The target is a BON domain-containing protein from Ideonella sp.

Target sequence: MSFDREAGTDLLAANAASAAGDEVAAVVTPAALCRAIEARLGALGLRAEHLEVAFDPARSTVRVSGCAASQDTRERILLCCGNVRGVAAVDDRMTVVMPSEVSRWRFVQPGDTLARIASDLYRDARREQHLRAANQPLIGETDELQPGWLLRVPG

Starting minibinder sequence: SSRKEAAEALYKALIKRMEEEGVKVSEASKAYLRAILNNLLGLDYPEAAIAVSDYIIEELKKRQ

A model of the two together, with the target as the first chain:
């Protein structure tokens, strides 16, 4: 699944990394990103049995494996792994205990609001709350969407 | 500001730990590490800040 590598949460201070160019920069990037993502998933309460996160720097790809209790939890894990600065793709190797319908996904464009996306994709702006709930904890309390985020569009 | 204070405290503890363990880093390295901790603590991810700090020390020890 493709993500915008320039969008998402800046876990490792990417701008400071380009200026440093030294021994910490050499060890920080690929495996440190995995540690930060894993710890962030824990802080967000997103859990799976045998959850493992790996990062392939050549493809800027996060691989995630484990067994999630539900498709909803699996997709929230993908949401939060992929919307990280420096991540261009997520390779989803997870399984689910309780299968359900798979969501669609949409990039946030400049000027998008949850109501506009709901109107476009559900033909019903009232589905905004459904869309908002499906994209926690990424969106948070402000409802501000960041251009380049990839959002879940559940059924 | 309490998150900034937490980041500074963790940074100082990390630098002290590196000195005690014989890990030597440049001033540029210290500045980057401080930026990472400020960023993670500013986002309210203290467990991530600790995990990244522990990882960085262990990897630097391997290289020295």
């Amino acid at each position: 699944m493709s993500f915008d590598r320039e969008a998402g949460t800046d876990l490792l201070a990417a701008n400071a990394a380009s200026a440093a160019g030294d021994e910490v920069a050499a060890v920080v990037t690929p495996a440190a990103l995995c540690r930060a993502i894993e710890a962030r998933l824990g802080a967000l309460g997103l859990r799976a049995e045998h959850l493992e996160v790996a990062f392939d720097p050549a493809r800027s790809t996060v691989r995630v494996s484990g067994c999630a209790a539900s498709q909803d939890t699996r997709e929230r894990i993908l949401l939060c792994c992929g919307n990280v600065r420096g991540v261009a793709a997520v390779d989803d190797r997870m399984t689910v205990v309780m299968p359900s319908e798979v969501s669609r996904w949409r990039f946030v464009q400049p000027g998008d609001t949850l109501a506009r996306i709901a109107s476009d994709l559900y033909r019903d702006a009232r589905r905004e709350q459904h869309l908002r709930a499906a994209n926690q904890p990424l969106i948070g309390e402000t409802d501000e969407l960041q251009p380049g985020w990839l959002l879940r569009v559940p059924g | 500001s309490s998150r900034k204070e937490a980041a500074e405290a963790l940074y100082k503890a990390l630098i002290k730990r590196m000195e005690e363990e014989g890990v030597k880093v440049s001033e540029a390295s210290k500045a980057y590490l401080r930026a990472i901790l400020n960023n993670l603590l500013g986002l309210d991810y203290p467990e991530a800040a600790i995990a990244v700090s522990d990882y960085i020390i262990e990897e630097l020890k391997k290289r020295q």

All structures and changes in binding described here come from computation, not from experiment.

## Design 1: A48V

The first mutation, A48V, enlarged an alanine on the binder's third helix that only grazed target A36 and A39. Predicted binding improved, and this became the parent sequence, the basis for further mutations.

The valine packed against target A36, A39 and R40, probably filling space that alanine had left open. Elsewhere, binder S26 and S29 gained hydrogen bonds to target E23 and the V24 backbone, respectively, while binder Y45 traded target L11 and A43 for L44.

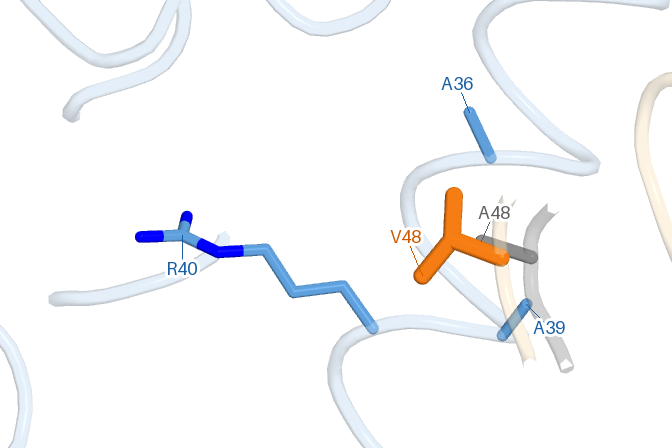
A48V beside target A36, A39 and R40, with the old side chain in gray, the new one in orange and target residues in blue. Each close-up shows one of several predicted models, with close polar atoms joined by dashes; the discussion ignores those that don't recur across predictions.

## Design 2: I36V, V48T, V52F, L60F

On helix 2, I36V trimmed a residue that brushed target L12, A13 and V28. On helix 3, V48T altered the new valine, V52F enlarged a contact with target L12 and A36, and L60F enlarged one with target E23 and V27.

Predicted binding fell sharply, and the binder could not be placed with confidence. The phenylalanines may have crowded the interface, but no single mutation can be blamed.

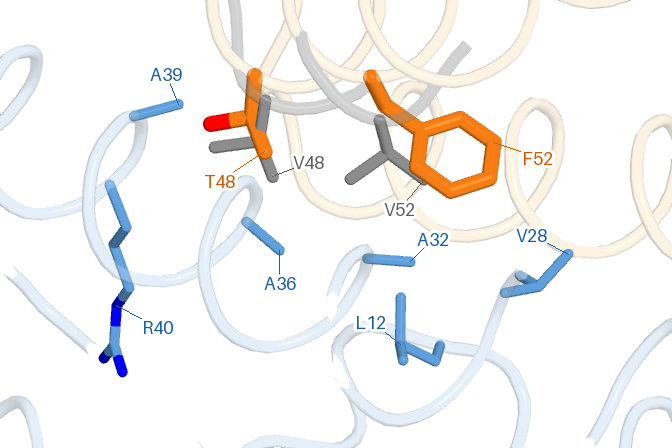
V48T and V52F with target L12, A36, A39 and R40.

## Design 3: Y32V, I36F, L40V, Y55Q

Y32V removed a helix 2 tyrosine that hydrogen-bonded to the target's L12 backbone and lay against A16, A17, V24, A25 and V28. With it came I36F near target L12, L40V at the contact with target L11, and Y55Q on helix 3, facing target A31, A32 and R35.

By the score, this design was far inferior to the parent sequence. No reliable complex emerged to show which changes mattered.

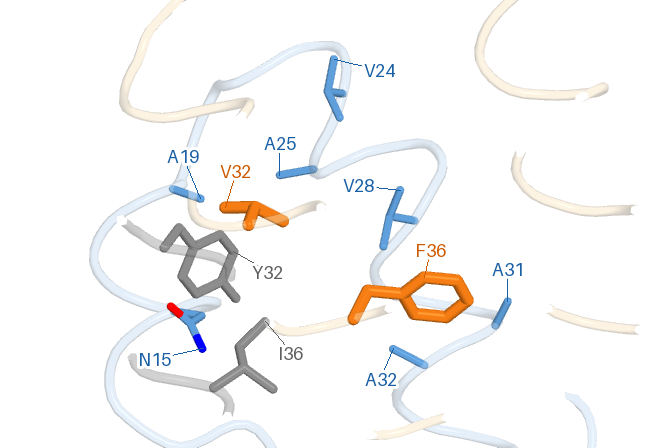
Y32V and I36F with target V24, A25 and V28.

## Design 4: L40A

L40A shortened the helix 2 leucine that rested on target L11. Predicted binding was reduced.

Alanine made no lasting contact with the target. Binder S29 also lost its hold on target V24, and binder Y32 its contact with target A25. The leucine's hydrophobic reach therefore seemed to help seat the whole helix.

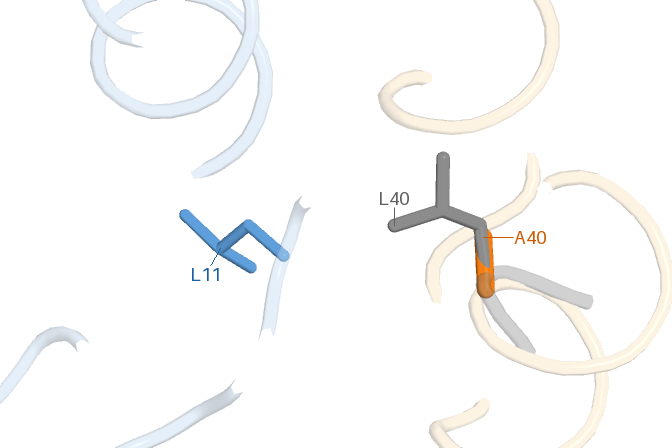
L40A beside target L11.

## Design 5: Y55L

Y55L replaced the helix 3 ring lying against target A31, A32 and R35. Predicted binding was essentially unchanged, and the parent sequence kept its tyrosine.

Leucine touched the same residues, while other contacts came and went across the interface. Nonpolar packing appeared sufficient here, without a ring or hydroxyl.

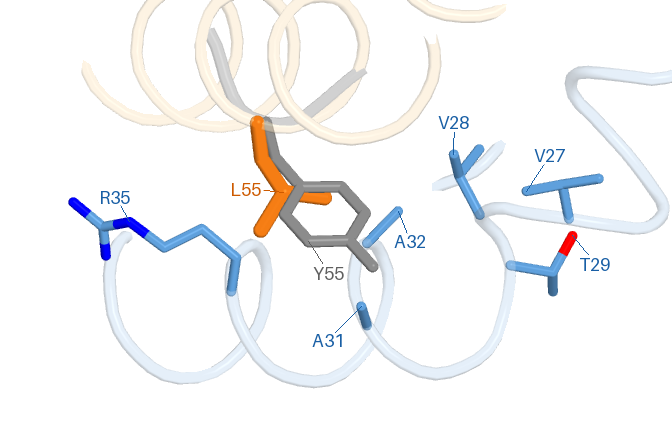
Y55L with target A31, A32 and R35.

## Design 6: S26A

In the loop before helix 2, binder S26 hydrogen-bonded to target E23, and S26A deleted its hydroxyl. The result was a large reduction in predicted binding, with no dependable placement of the binder.

That hydrogen bond may have anchored the loop. A serine just before a helix can also cap it, which alanine's side chain cannot do.

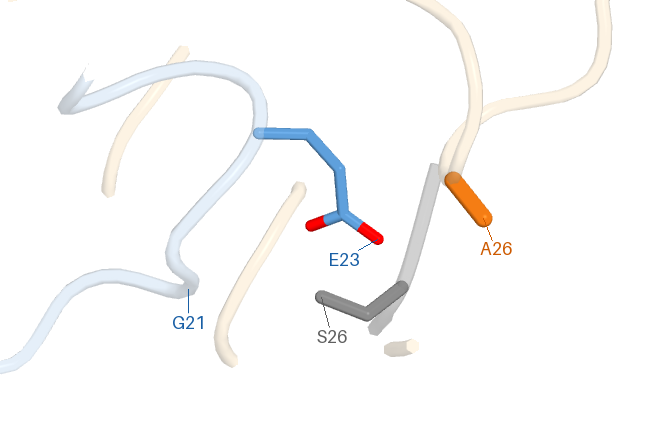
S26A laid onto the parent sequence's pose, near target G21 and E23.

## Design 7: E47L

E47L swapped a charged helix 3 residue, which touched target A43, for a hydrophobic one. It scored far below the parent sequence and left the binding mode uncertain.

The contact with an alanine does not explain so large a loss. The glutamate's charge may have mattered in some other way.

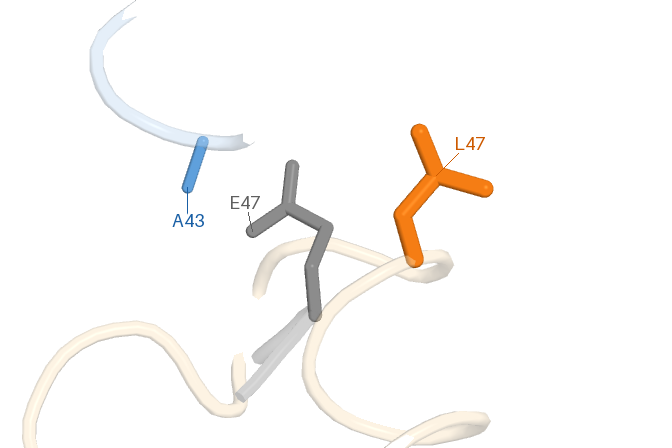
E47L overlaid on the parent sequence's pose, beside target A43.

## Design 8: V48R

V48R put a long, positive side chain where valine nestled against target A36, A39 and R40. Predicted binding dropped steeply, and no convincing complex formed in the model.

Arginine was probably too large for this patch, and may have been repelled by target R40. Valine seemed to strike a balance between reaching the surface and crowding it.

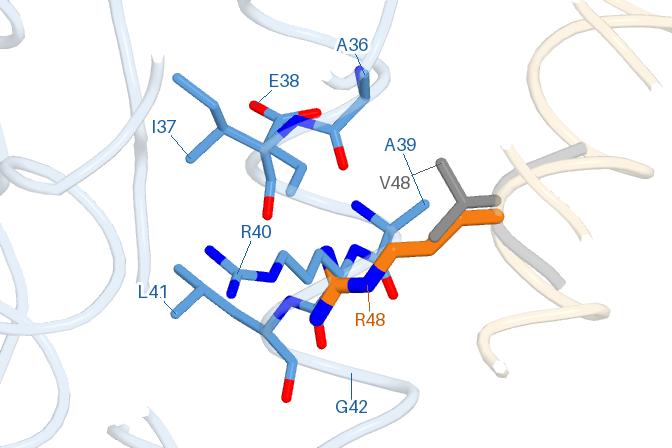
V48R laid onto the parent sequence's pose, with target A36, A39 and R40.

## Design 9: E59M

Late in helix 3, E59M replaced a glutamate that leaned on target V27. The design was far inferior by the score, and its position on the target was unresolved.

Methionine would ordinarily suit a valine neighbor, so this contact offers no explanation. Perhaps the glutamate helped stabilize the binder's own helix.

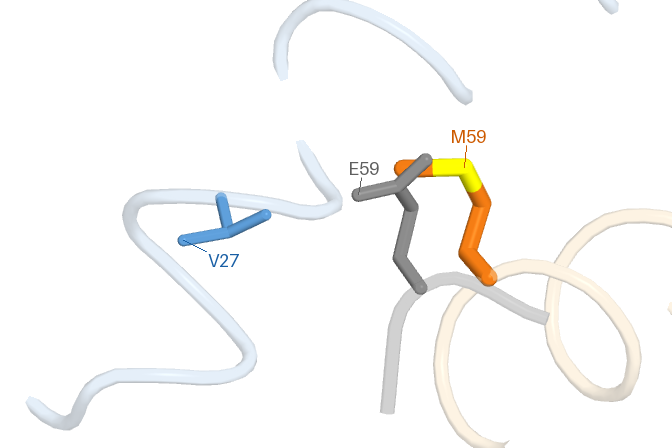
E59M beside target V27.

## Design 10: Y32R

Y32R replaced the helix 2 tyrosine that bonded to the target's L12 backbone and covered A16, A17, V24, A25 and V28. This improved predicted binding, and the parent sequence now carried A48V and Y32R.

Arginine kept the packing on target V24 and A25 and formed a salt bridge with D22. Its nonpolar stem and charged tip likely suited this boundary between hydrophobic and acidic surface. Binder S26 also gained a hydrogen bond to the target's G21 backbone, while binder A28 and N39 picked up target D22 and A13, respectively.

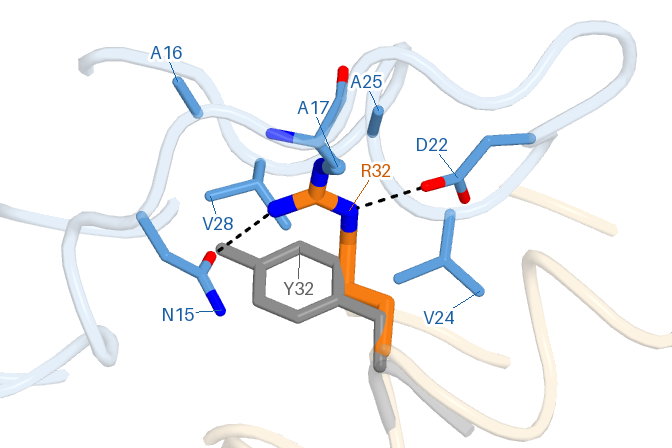
Y32R with target A17, D22, V24 and A25.

## Design 11: R32E, E47D, Y55T, E59L

R32E reversed the charge facing target D22. On helix 3, E47D changed the contact with target A43, Y55T that with A31 and A32, and E59L that with V27.

Predicted binding was greatly reduced, leaving no trustworthy pose. Repulsion between binder E32 and target D22 is plausible, but positions 47 and 59 had each proved sensitive alone.

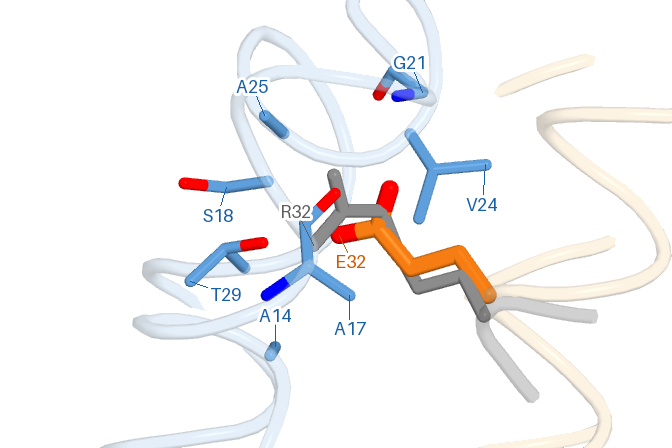
R32E with target A17, G21, V24 and A25.

## Design 12: I56H, E59A, L60N, R63A

I56H, E59A, L60N and R63A remodelled the end of helix 3. All the original residues touched target V27, with binder I56 also reaching target V24 and binder L60 reaching target E23.

The score put this design far behind the parent sequence, and its docking was uncertain. Together, the mutations probably stripped away the packing around target V27.

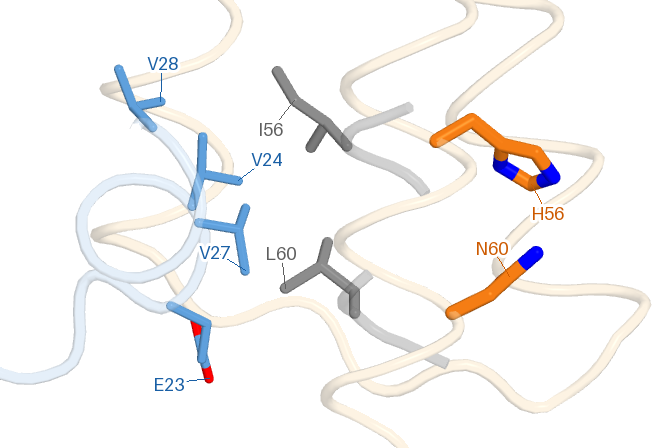
I56H and L60N overlaid on the parent sequence's pose, with target E23, V24, V27 and V28.

## Design 13: N38L, L43Q, Y45L, S53G

L43Q changed a helix 2 residue that skimmed target T9 and D10. Y45L replaced a loop tyrosine that packed against and hydrogen-bonded to target R40. N38L on helix 2 and S53G on helix 3 altered residues with no persistent target contact.

The combination was superior by the score, and all four mutations entered the parent sequence. Binder Q43 hydrogen-bonded to the target's D10 backbone, and binder L45 still packed on target R40. Positions 38 and 53 stayed off the interface, and binder A28 eased away from target D22. Glutamine's amide may have suited the target loop's backbone better than leucine, though its contribution was not isolated.

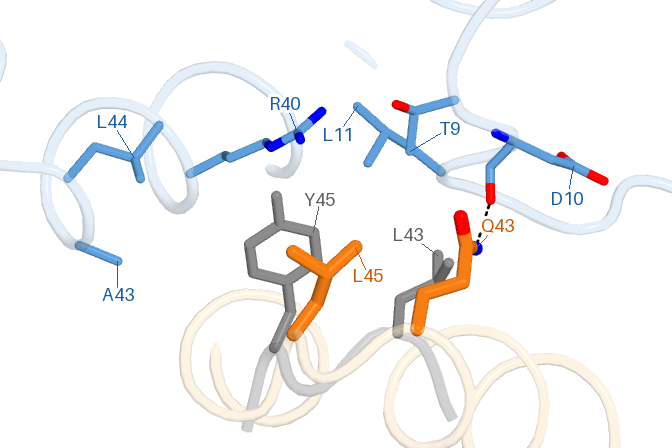
Y45L and L43Q with target T9, D10, L11 and R40.

## Design 14: A28K

A28K lengthened a residue early in helix 2 that only just reached target D22. Predicted binding stayed about level, so the mutation was not kept.

Lysine lay against target D22 without forming a salt bridge. With binder R32 already paired there, another positive charge may have had little to add.

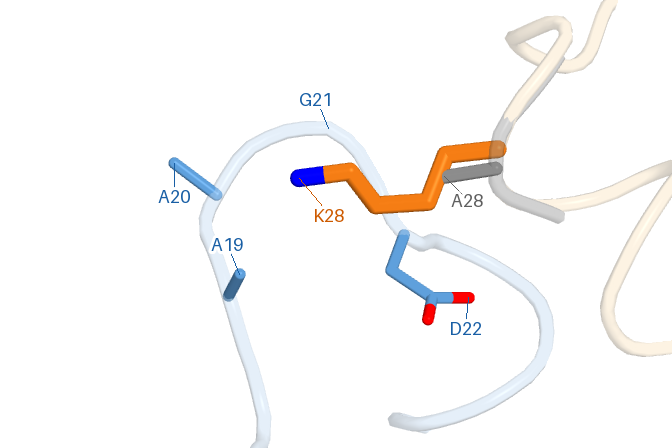
A28K near target G21 and D22.

## Design 15: I50K

I50K introduced a charge at a helix 3 position that had no regular contact with the target. Predicted binding was much reduced, and the model settled on no clear complex.

Interface contacts do not account for this. The isoleucine may have supported the binder's own hydrophobic core, where lysine would fit poorly.

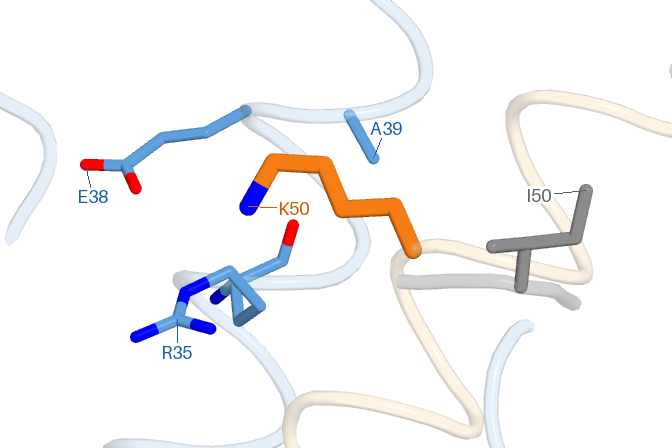
I50K laid onto the parent sequence's pose, with target R35, E38 and A39.

## Design 16: S26A, A35M, N39G, E59Q

S26A altered the loop serine bonded to target G21 and E23, and E59Q the contact with target V27. On helix 2, A35M enlarged a residue without a stable target contact, while N39G removed a side chain that bonded to the target's D10 backbone and touched A13.

This design was far inferior by the score and gave no reliable pose. S26A had been damaging alone in an earlier parent sequence and may have sufficed here, though the others could have contributed.

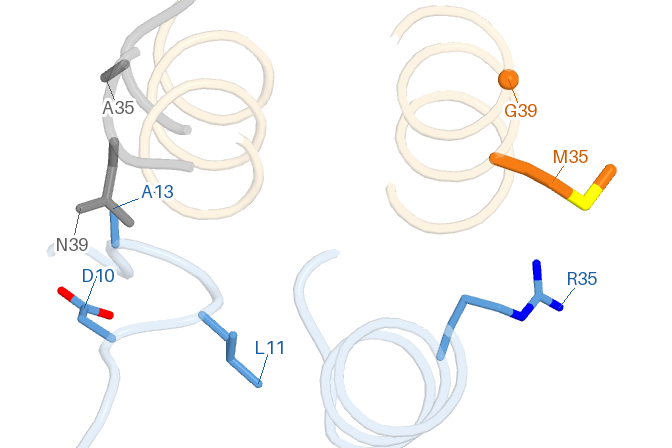
N39G and A35M overlaid on the parent sequence's pose, with target D10, L11 and A13.

## What this target wants

Design 13 was the best overall, with predicted binding far above that of the start. It carried Y32R, N38L, L43Q, Y45L, A48V and S53G.

Final sequence: SSRKEAAEALYKALIKRMEEEGVKVSEASKARLRAILLNLLGQDLPEVAIAVGDYIIEELKKRQ

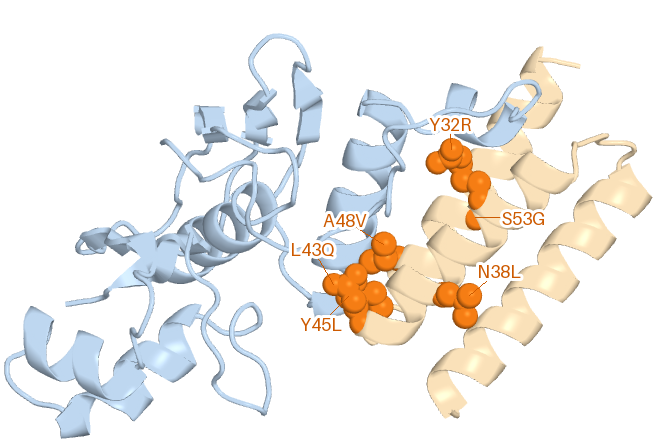
The final complex, with the target in pale blue, the binder in pale orange and side chains that differ from the start as orange spheres.

The predictions favored polar side chains along the target's loops and acidic patch. Binder S26 and S29 hydrogen-bonded to the target stretch from G21 to V24, arginine at 32 paired with target D22, and the amides at 39 and 43 met the target's D10 backbone.

Elsewhere they favored hydrophobic groups of fitting size: leucine at 40 against target L11, valine at 48 against target A36, A39 and R40, and either tyrosine or leucine at 55. Binder V52 covered target L12 and A36, while binder I56, E59, L60 and R63 surrounded target V27, although of these only E59 was tested alone.

The predictions argued against alanine at binder positions 26 or 40, arginine at 48, lysine at 50, and hydrophobic replacements for the glutamates at 47 and 59, even though those glutamates faced nonpolar target residues.